Interviewer: The target is the histone RNA hairpin-binding protein of Drosophila melanogaster: SSSYTEADPAILSRRQKQIDYGKNTAAYERYVEMVPKDERTRDHPRTPNKYGKYSRRAFDGMVKIWRKSMHIYDPPTQARDTAKDSNSDSDSD

The starting nanobody, numbered sequentially, is: QVQLVESGGGLVRPGGSLRLSCAASGSISSFNALGWYRQAPGKQRELVARILGRGHIDYADSVKGRFTISRDNAKNAVYLQMNSLKPEDTAVYYCNATRVRGGLEDYWGQGTQVTVSS

Folding the sequences together gives this model.
């Protein structure tokens, strides 16, 4: 593999858990049904690339934004003000 | 930067109708979500109706069959037709537009009061 990509197993494992947590949601399920991969643009949420060379803080920030954007697609019974998620993610770790 | 301005609120008797309008200061065609939320005194703001993507529409269960959301991209406007109004619909209604563009952009209007009372 290339030194251009992240290869540390501990880092990749942590990143995968963060991604899985975001994907294991009703919002994500609805998003993939409503926005097929081939119709996605830069203006659509994209799963962070776990193999990218990022600092921990940079990757955590990308996940925060991505997970917040998924709430756009929450089912109506779970829908809430999208600003509400910003309160709870400063203590991850 | 997009500004949203709601209009069309007012006082109406139960069973009546109102049409809310939301005028945007710029193009609404790029937004991931356009919708209406409401907040009654002492309650949290809740979703009323939302257009996602190109045409998927969500409604709160309490308004299904009575409210209709629509959009007009040429006028940069979002509408909420509210029929068969009930006292429980009394709230401040807010227009919301949300898009992902390098980050999350979330725009809210200042709200318009809807009061349903006999």
């Amino acid at each position: 593999s290339s030194s251009y990509t992240e290869a540390d197993p501990a880092i990749l494992s942590r990143r995968q858990k963060q991604i899985d947590y975001g994907k294991n949601t009703a919002a994500y399920e609805r998003y993939v049904e409503m926005v097929p991969k081939d119709e996605r643009t830069r203006d659509h949420p994209r799963t962070p690339n776990k193999y990218g060379k990022y600092s921990r803080r940079a990757f955590d920030g990308m996940v925060k934004i991505w997970r917040k954007s998924m709430h756009i697609y929450d089912p109506p019974t779970q829908a809430r003000d999208t600003a509400k998620d910003s309160n709870s993610d400063s203590d991850s770790d | 930067q997009v500004q949203l301005v709601e209009s069309g609120g007012g006082l109406v008797r139960p069973g009546g109708s109102l049409r809310l309008s939301c005028a945007a200061s710029g193009s609404i065609s790029s937004f991931n979500a356009l919708g209406w939320y409401r907040q009654a005194p002492g309650k949290q703001r809740e979703l009323v109706a939302r257009i996602l993507g190109r045409g998927h529409i969500d409604y709160a269960d309490s308004v299904k069959g009575r409210f209709t959301i629509s959009r007009d991209n040429a006028k940069n406007a979002v509408y909420l037709q509210m029929n068969s109004l009930k006292p429980e619909d009394t709230a401040v209604y807010y227009c919301n537009a949300t898009r992902v563009r390098g980050g999350l952009e979330d725009y809210w209007g200042q709200g318009t009061q809807v009061t349903v009372s006999s």

Every structure and outcome here is a computed prediction, not a measurement.

What affinity change is expected for the binder variant N32->D + R50->I?

Designer: A large decrease. In the baseline, CDR1's N32 hydrogen-bonds to target D43 and Y73, and CDR2's R50 to the backbone of target I72 and D74. Aspartate might repel D43, and isoleucine's side chain cannot hydrogen-bond, but the variant has no reliable pose and either could be responsible.

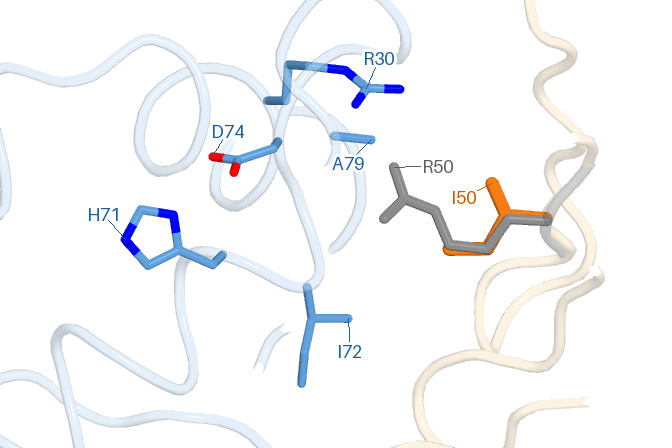
R50->I overlaid on the earlier pose near target R30, I72 and D74, with the old side chain gray, the new orange and target residues blue. Each close-up shows one of several predicted models, with close polar atoms joined by dashes; the text counts only contacts that most of the models share.

Interviewer: Does D58->V leave binding intact?

Designer: No, it is predicted to impair it severely. CDR2's D58 forms a salt bridge with target R30 and rests against P76. Valine's placement is uncertain, but the site may need a polar group.

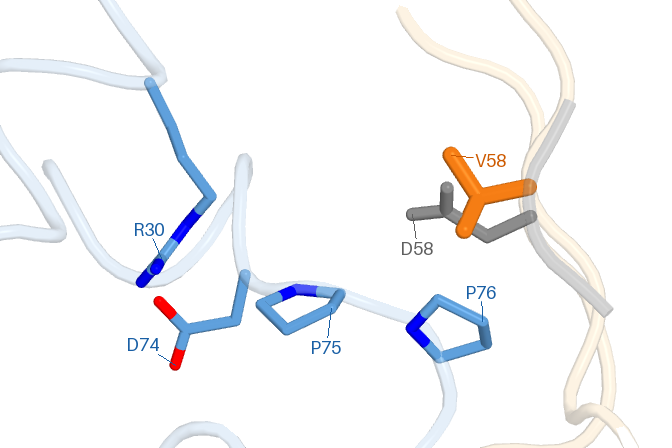
D58->V near target R30, D74 and P76.

Interviewer: Is D58->Q + L104->I worth it?

Designer: Probably not here; binding is predicted to fall. Glutamine removes the charge that pairs with target R30, while isoleucine reshapes a CDR3 side chain lying against the target's helical K68, S69 and I72. No dependable pose emerges, and neither mutation can be blamed individually.

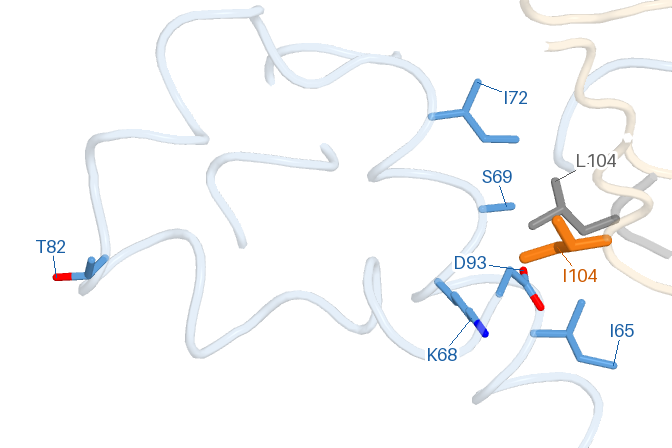
L104->I near target K68, S69 and I72.

Interviewer: What is the expected change for V100->R + R101->S?

Designer: A steep drop. In CDR3, V100 sits against target P45 and R101 pairs with D43. The new pose is unresolved, but arginine may be too long and charged for valine's place.

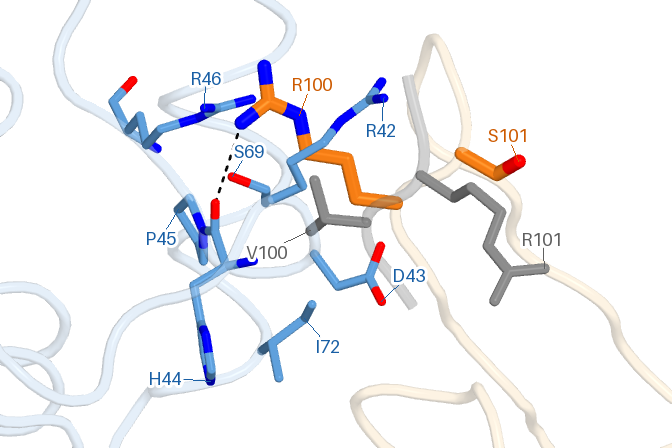
V100->R + R101->S near target D43, H44 and P45.

Interviewer: Does binding hold up with L52->F?

Designer: Yes, and it is predicted to improve, making this the baseline. CDR2's leucine touches target M34 and I72. Phenylalanine keeps both and reaches Y73, probably filling this hydrophobic patch more fully.

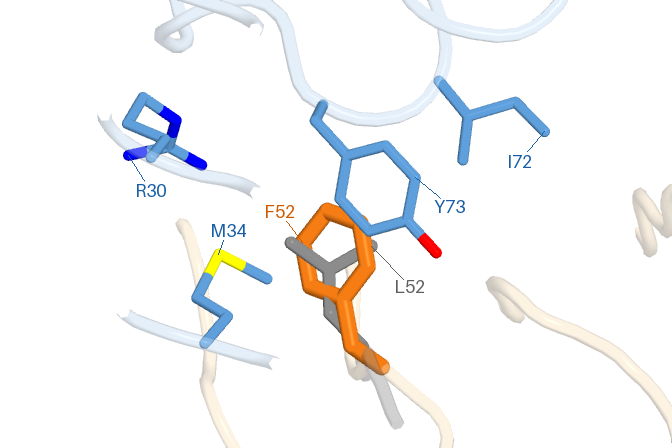
L52->F near target M34, I72 and Y73.

Interviewer: I'm thinking about N32->P + L104->I. Worth it?

Designer: Probably, yes. A gain in binding is predicted, and both carry forward. Proline trades asparagine's hydrogen bonds for packing against target D43 and H44, perhaps also stiffening CDR1. Residue 104 stays on target K68 but exchanges I72 for S69. Elsewhere, binder S30 and R99 engage target D43, and binder R54 meets target P36. The credit cannot be divided.

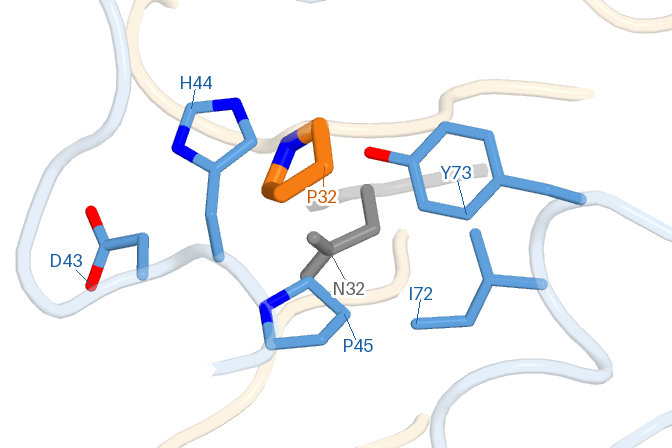
N32->P near target D43, H44 and Y73.

Interviewer: How should affinity change with H56->I + R101->Q?

Designer: It is expected to decrease. In CDR2, isoleucine touches target M34 just as histidine does. Glutamine avoids the like charge of target R42 but replaces the D43 salt bridge with a hydrogen bond. Binder R54 also loses its packing on target E39. Which difference matters is unclear.

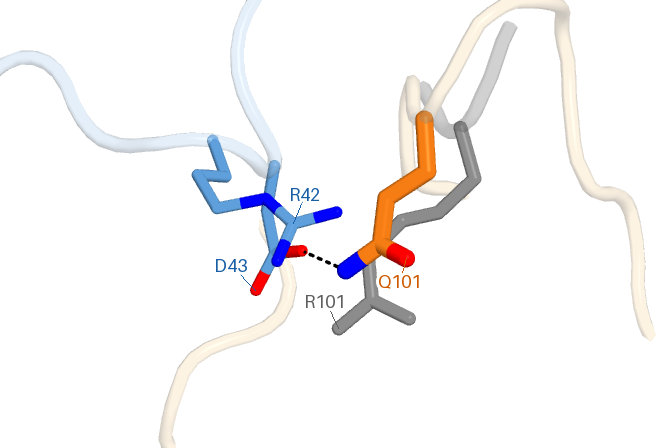
R101->Q near target R42 and D43.

Interviewer: Does F52->L + D58->Q + R101->S preserve binding?

Designer: Yes, the prediction improves, and this becomes the baseline. The pose shifts. Leucine keeps target M34 and Y73 but releases I72. Glutamine exchanges the salt bridge to target R30 for a hydrogen bond to D74's backbone, which binder R50 relinquishes. Serine makes no lasting contact, while binder S30 settles against target T41 and D43. The new fit may explain the gain, which belongs to the combination.

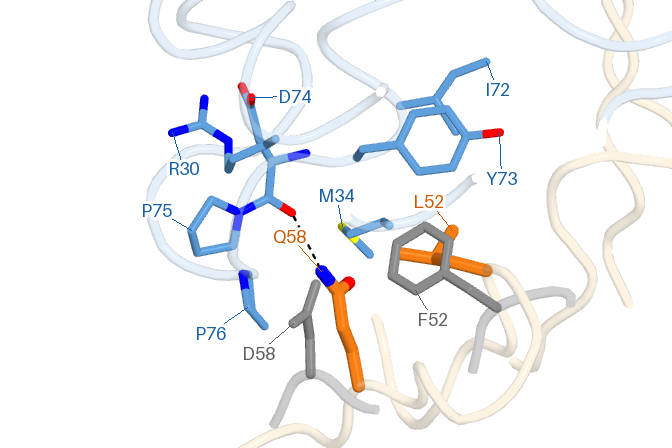
F52->L + D58->Q near target R30, M34, Y73 and D74.

Interviewer: Would R50->L + L52->F be worthwhile?

Designer: Probably not; binding is predicted to fall sharply. Phenylalanine regains target I72, but leucine at 50 loses arginine's hydrogen bond to that residue's backbone and finds no stable partner. That loss is a plausible cause, though it isn't tested alone.

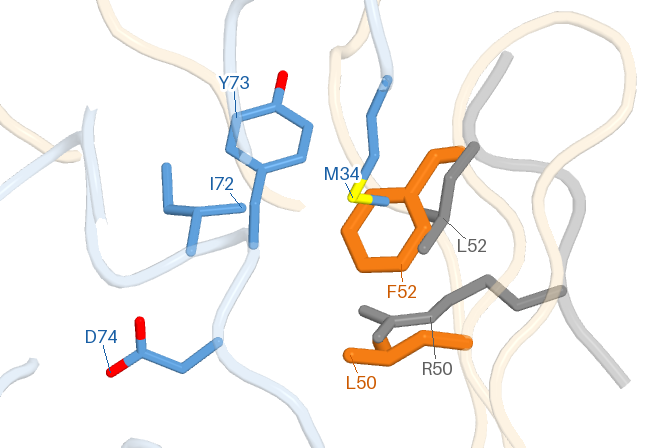
R50->L + L52->F near target M34, I72 and Y73.

Interviewer: What change is expected from S30->W + V100->Y?

Designer: A large decrease, with no trustworthy pose. Binder S30 hydrogen-bonds to target T41 and D43. V100 bonds backbone to backbone with D43 and nestles against H44, P45 and S69. Large aromatic rings may crowd these close-fitting sites.

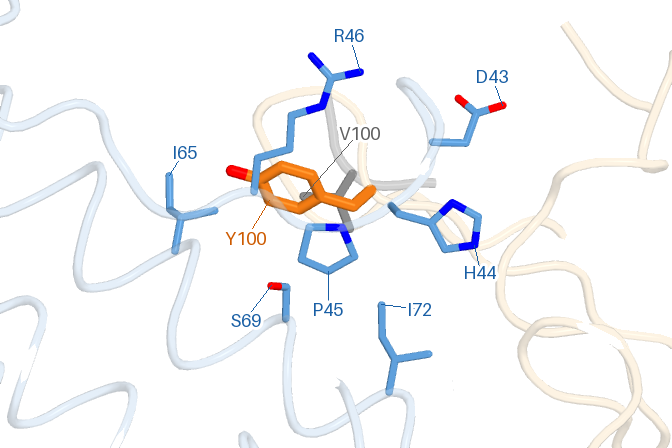
V100->Y near target D43, H44, P45 and S69.

Interviewer: Does S30->T + P32->A + I104->L leave binding intact?

Designer: No, predicted binding suffers badly. These modest changes alter residues touching both the target's T41–H44 loop and its K68–S69 helix. Alanine might loosen CDR1, but without a settled pose the cause stays open.

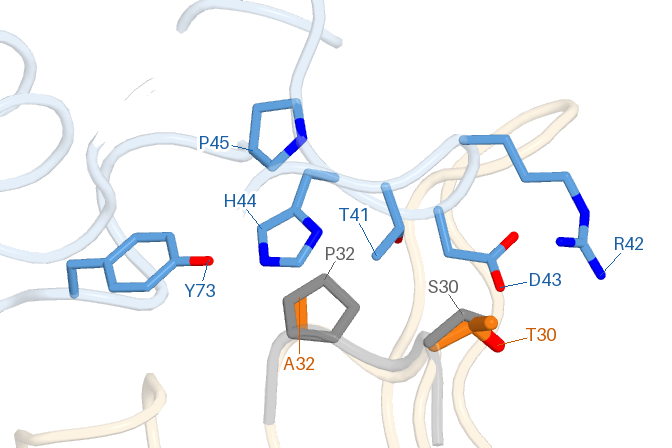
S30->T + P32->A overlaid on the earlier pose near target T41, D43 and H44.

Interviewer: Is S30->M + L52->F + D106->E worth trying?

Designer: Probably not; a large loss is predicted. Methionine only grazes target D43, losing serine's hydrogen bonds, and phenylalanine finds no new partner. In CDR3, glutamate keeps aspartate's charge but not its salt bridge to target R80. New bonds from binder R50 and Q58 to the target backbone apparently don't compensate.

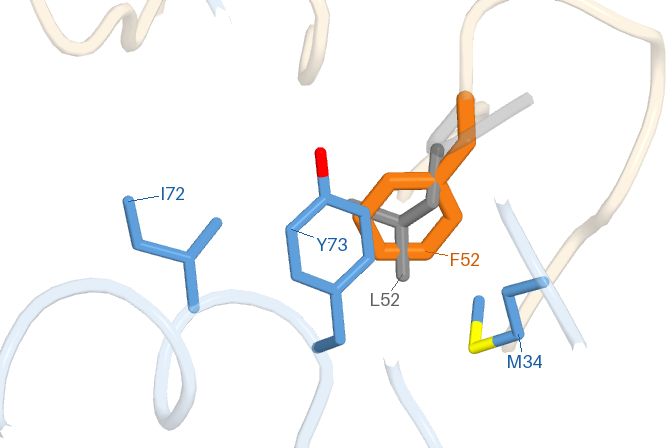
L52->F near target M34, I72 and Y73.

Interviewer: What is the expected affinity change for R54->K?

Designer: None to speak of, so the baseline stays. In CDR2, lysine still lies against target E39 but lacks arginine's salt bridge, suggesting that bridge contributes little.

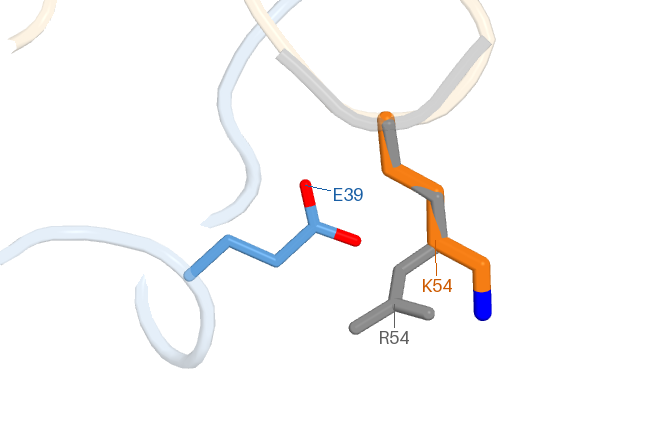
R54->K near target E39.

Interviewer: Does binding survive H56->G?

Designer: It is predicted to weaken. Glycine loses histidine's contact with target M34, although binder R50 regains its bond to target D74's backbone. Lost packing or a more flexible CDR2 could explain it.

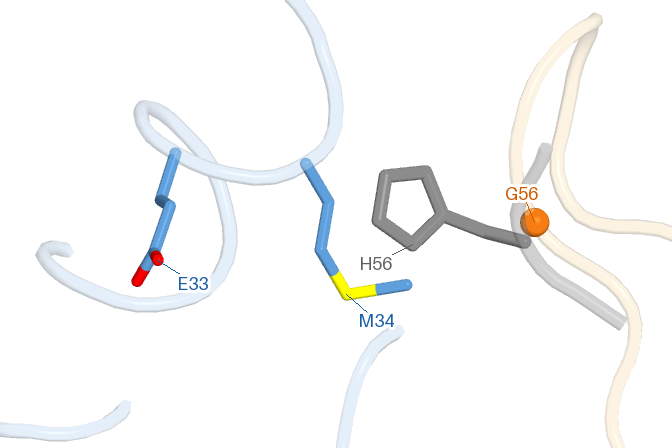
H56->G near target E33 and M34.

Interviewer: And Q58->F + V100->R, worth it?

Designer: Probably not; predicted binding drops steeply, and the pose is uncertain. Phenylalanine cannot replace glutamine's hydrogen bond to target D74, and arginine may again overfill the space beside target P45.

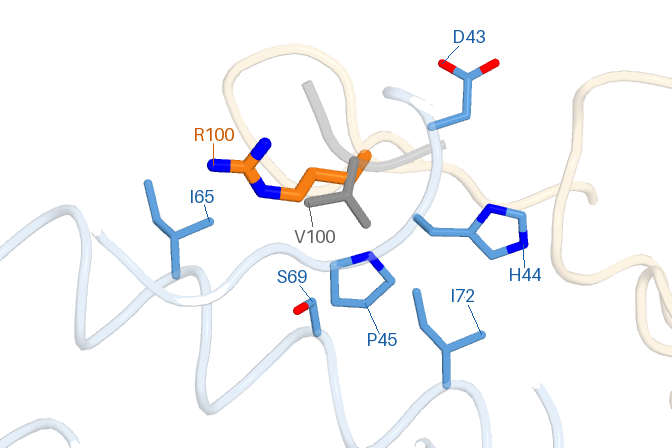
V100->R near target H44, P45 and S69.

Interviewer: What is expected for Q58->S + G103->T + D106->S?

Designer: A large decrease in affinity. Serine at 58 keeps target P76 but loses the D74 bond, perhaps being too short. CDR3's threonine, like glycine, merely brushes target I65, and serine at 106 loses the salt bridge to target R80. The pose also moves, costing binder S30 its packing on target T41 and D43.

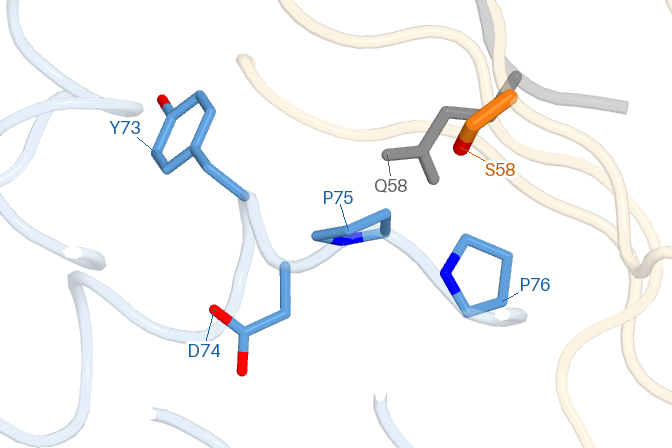
Q58->S near target D74 and P76.

Interviewer: Does S30->T + L52->F + Q58->I keep binding intact?

Designer: No, a decline is predicted. Threonine preserves serine's contacts and phenylalanine adds target I72. Isoleucine stays against target P76 but cannot bond to D74's backbone, which makes it the likeliest cause, though unproven.

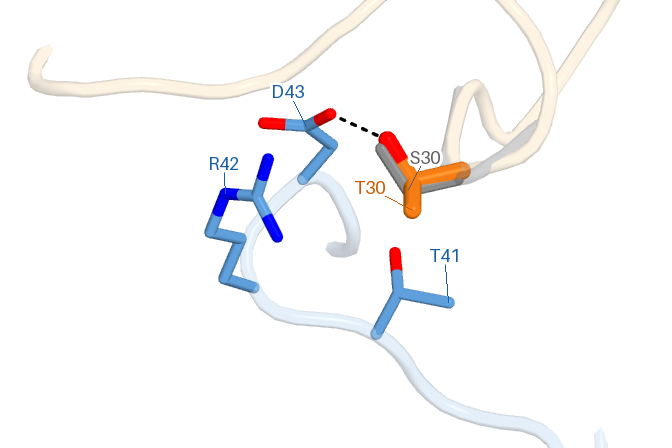
S30->T near target T41 and D43.

Interviewer: Which design is best overall?

Designer: The baseline carrying N32->P + D58->Q + R101->S + L104->I. Its modelled interface is confident, and it is predicted to bind far better than the start: QVQLVESGGGLVRPGGSLRLSCAASGSISSFPALGWYRQAPGKQRELVARILGRGHIQYADSVKGRFTISRDNAKNAVYLQMNSLKPEDTAVYYCNATRVSGGIEDYWGQGTQVTVSS

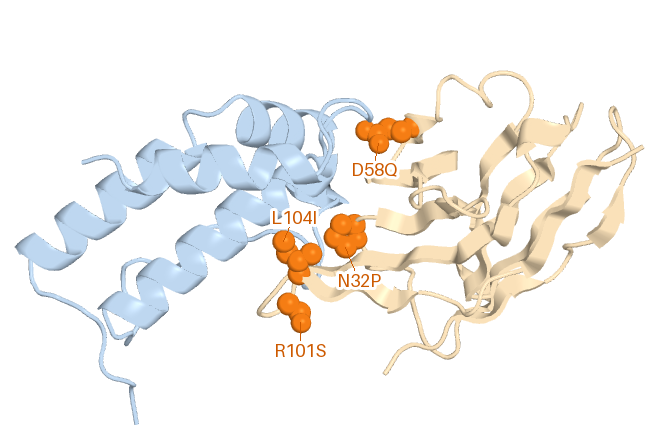
The final complex, with the target pale blue, the binder pale orange and side chains that differ from the start as orange spheres.

Interviewer: What does this target want from a binder?

Designer: Against the target's T41–P45 loop, the predictions favor compact binder residues: a hydrogen-bonding serine at 30, proline at 32 and valine at 100. Along the target's I72–D74 backbone, they favor the hydrogen-bond donors R50 and Q58. Around target M34, they favor H56 and a hydrophobic residue at 52, where phenylalanine helps in the starting design but the best uses leucine. Binder I104 covers target K68 and S69, and binder D106 pairs with target R80. Position 54 accepts arginine or lysine, and the best design manages without arginine at 101.

The predictions discourage bulky residues at 30 and 100, hydrophobic replacements at 50 and 58, glycine at 56 and changes to D106. Most of that evidence comes from combined mutations, so the individual preferences remain inferences.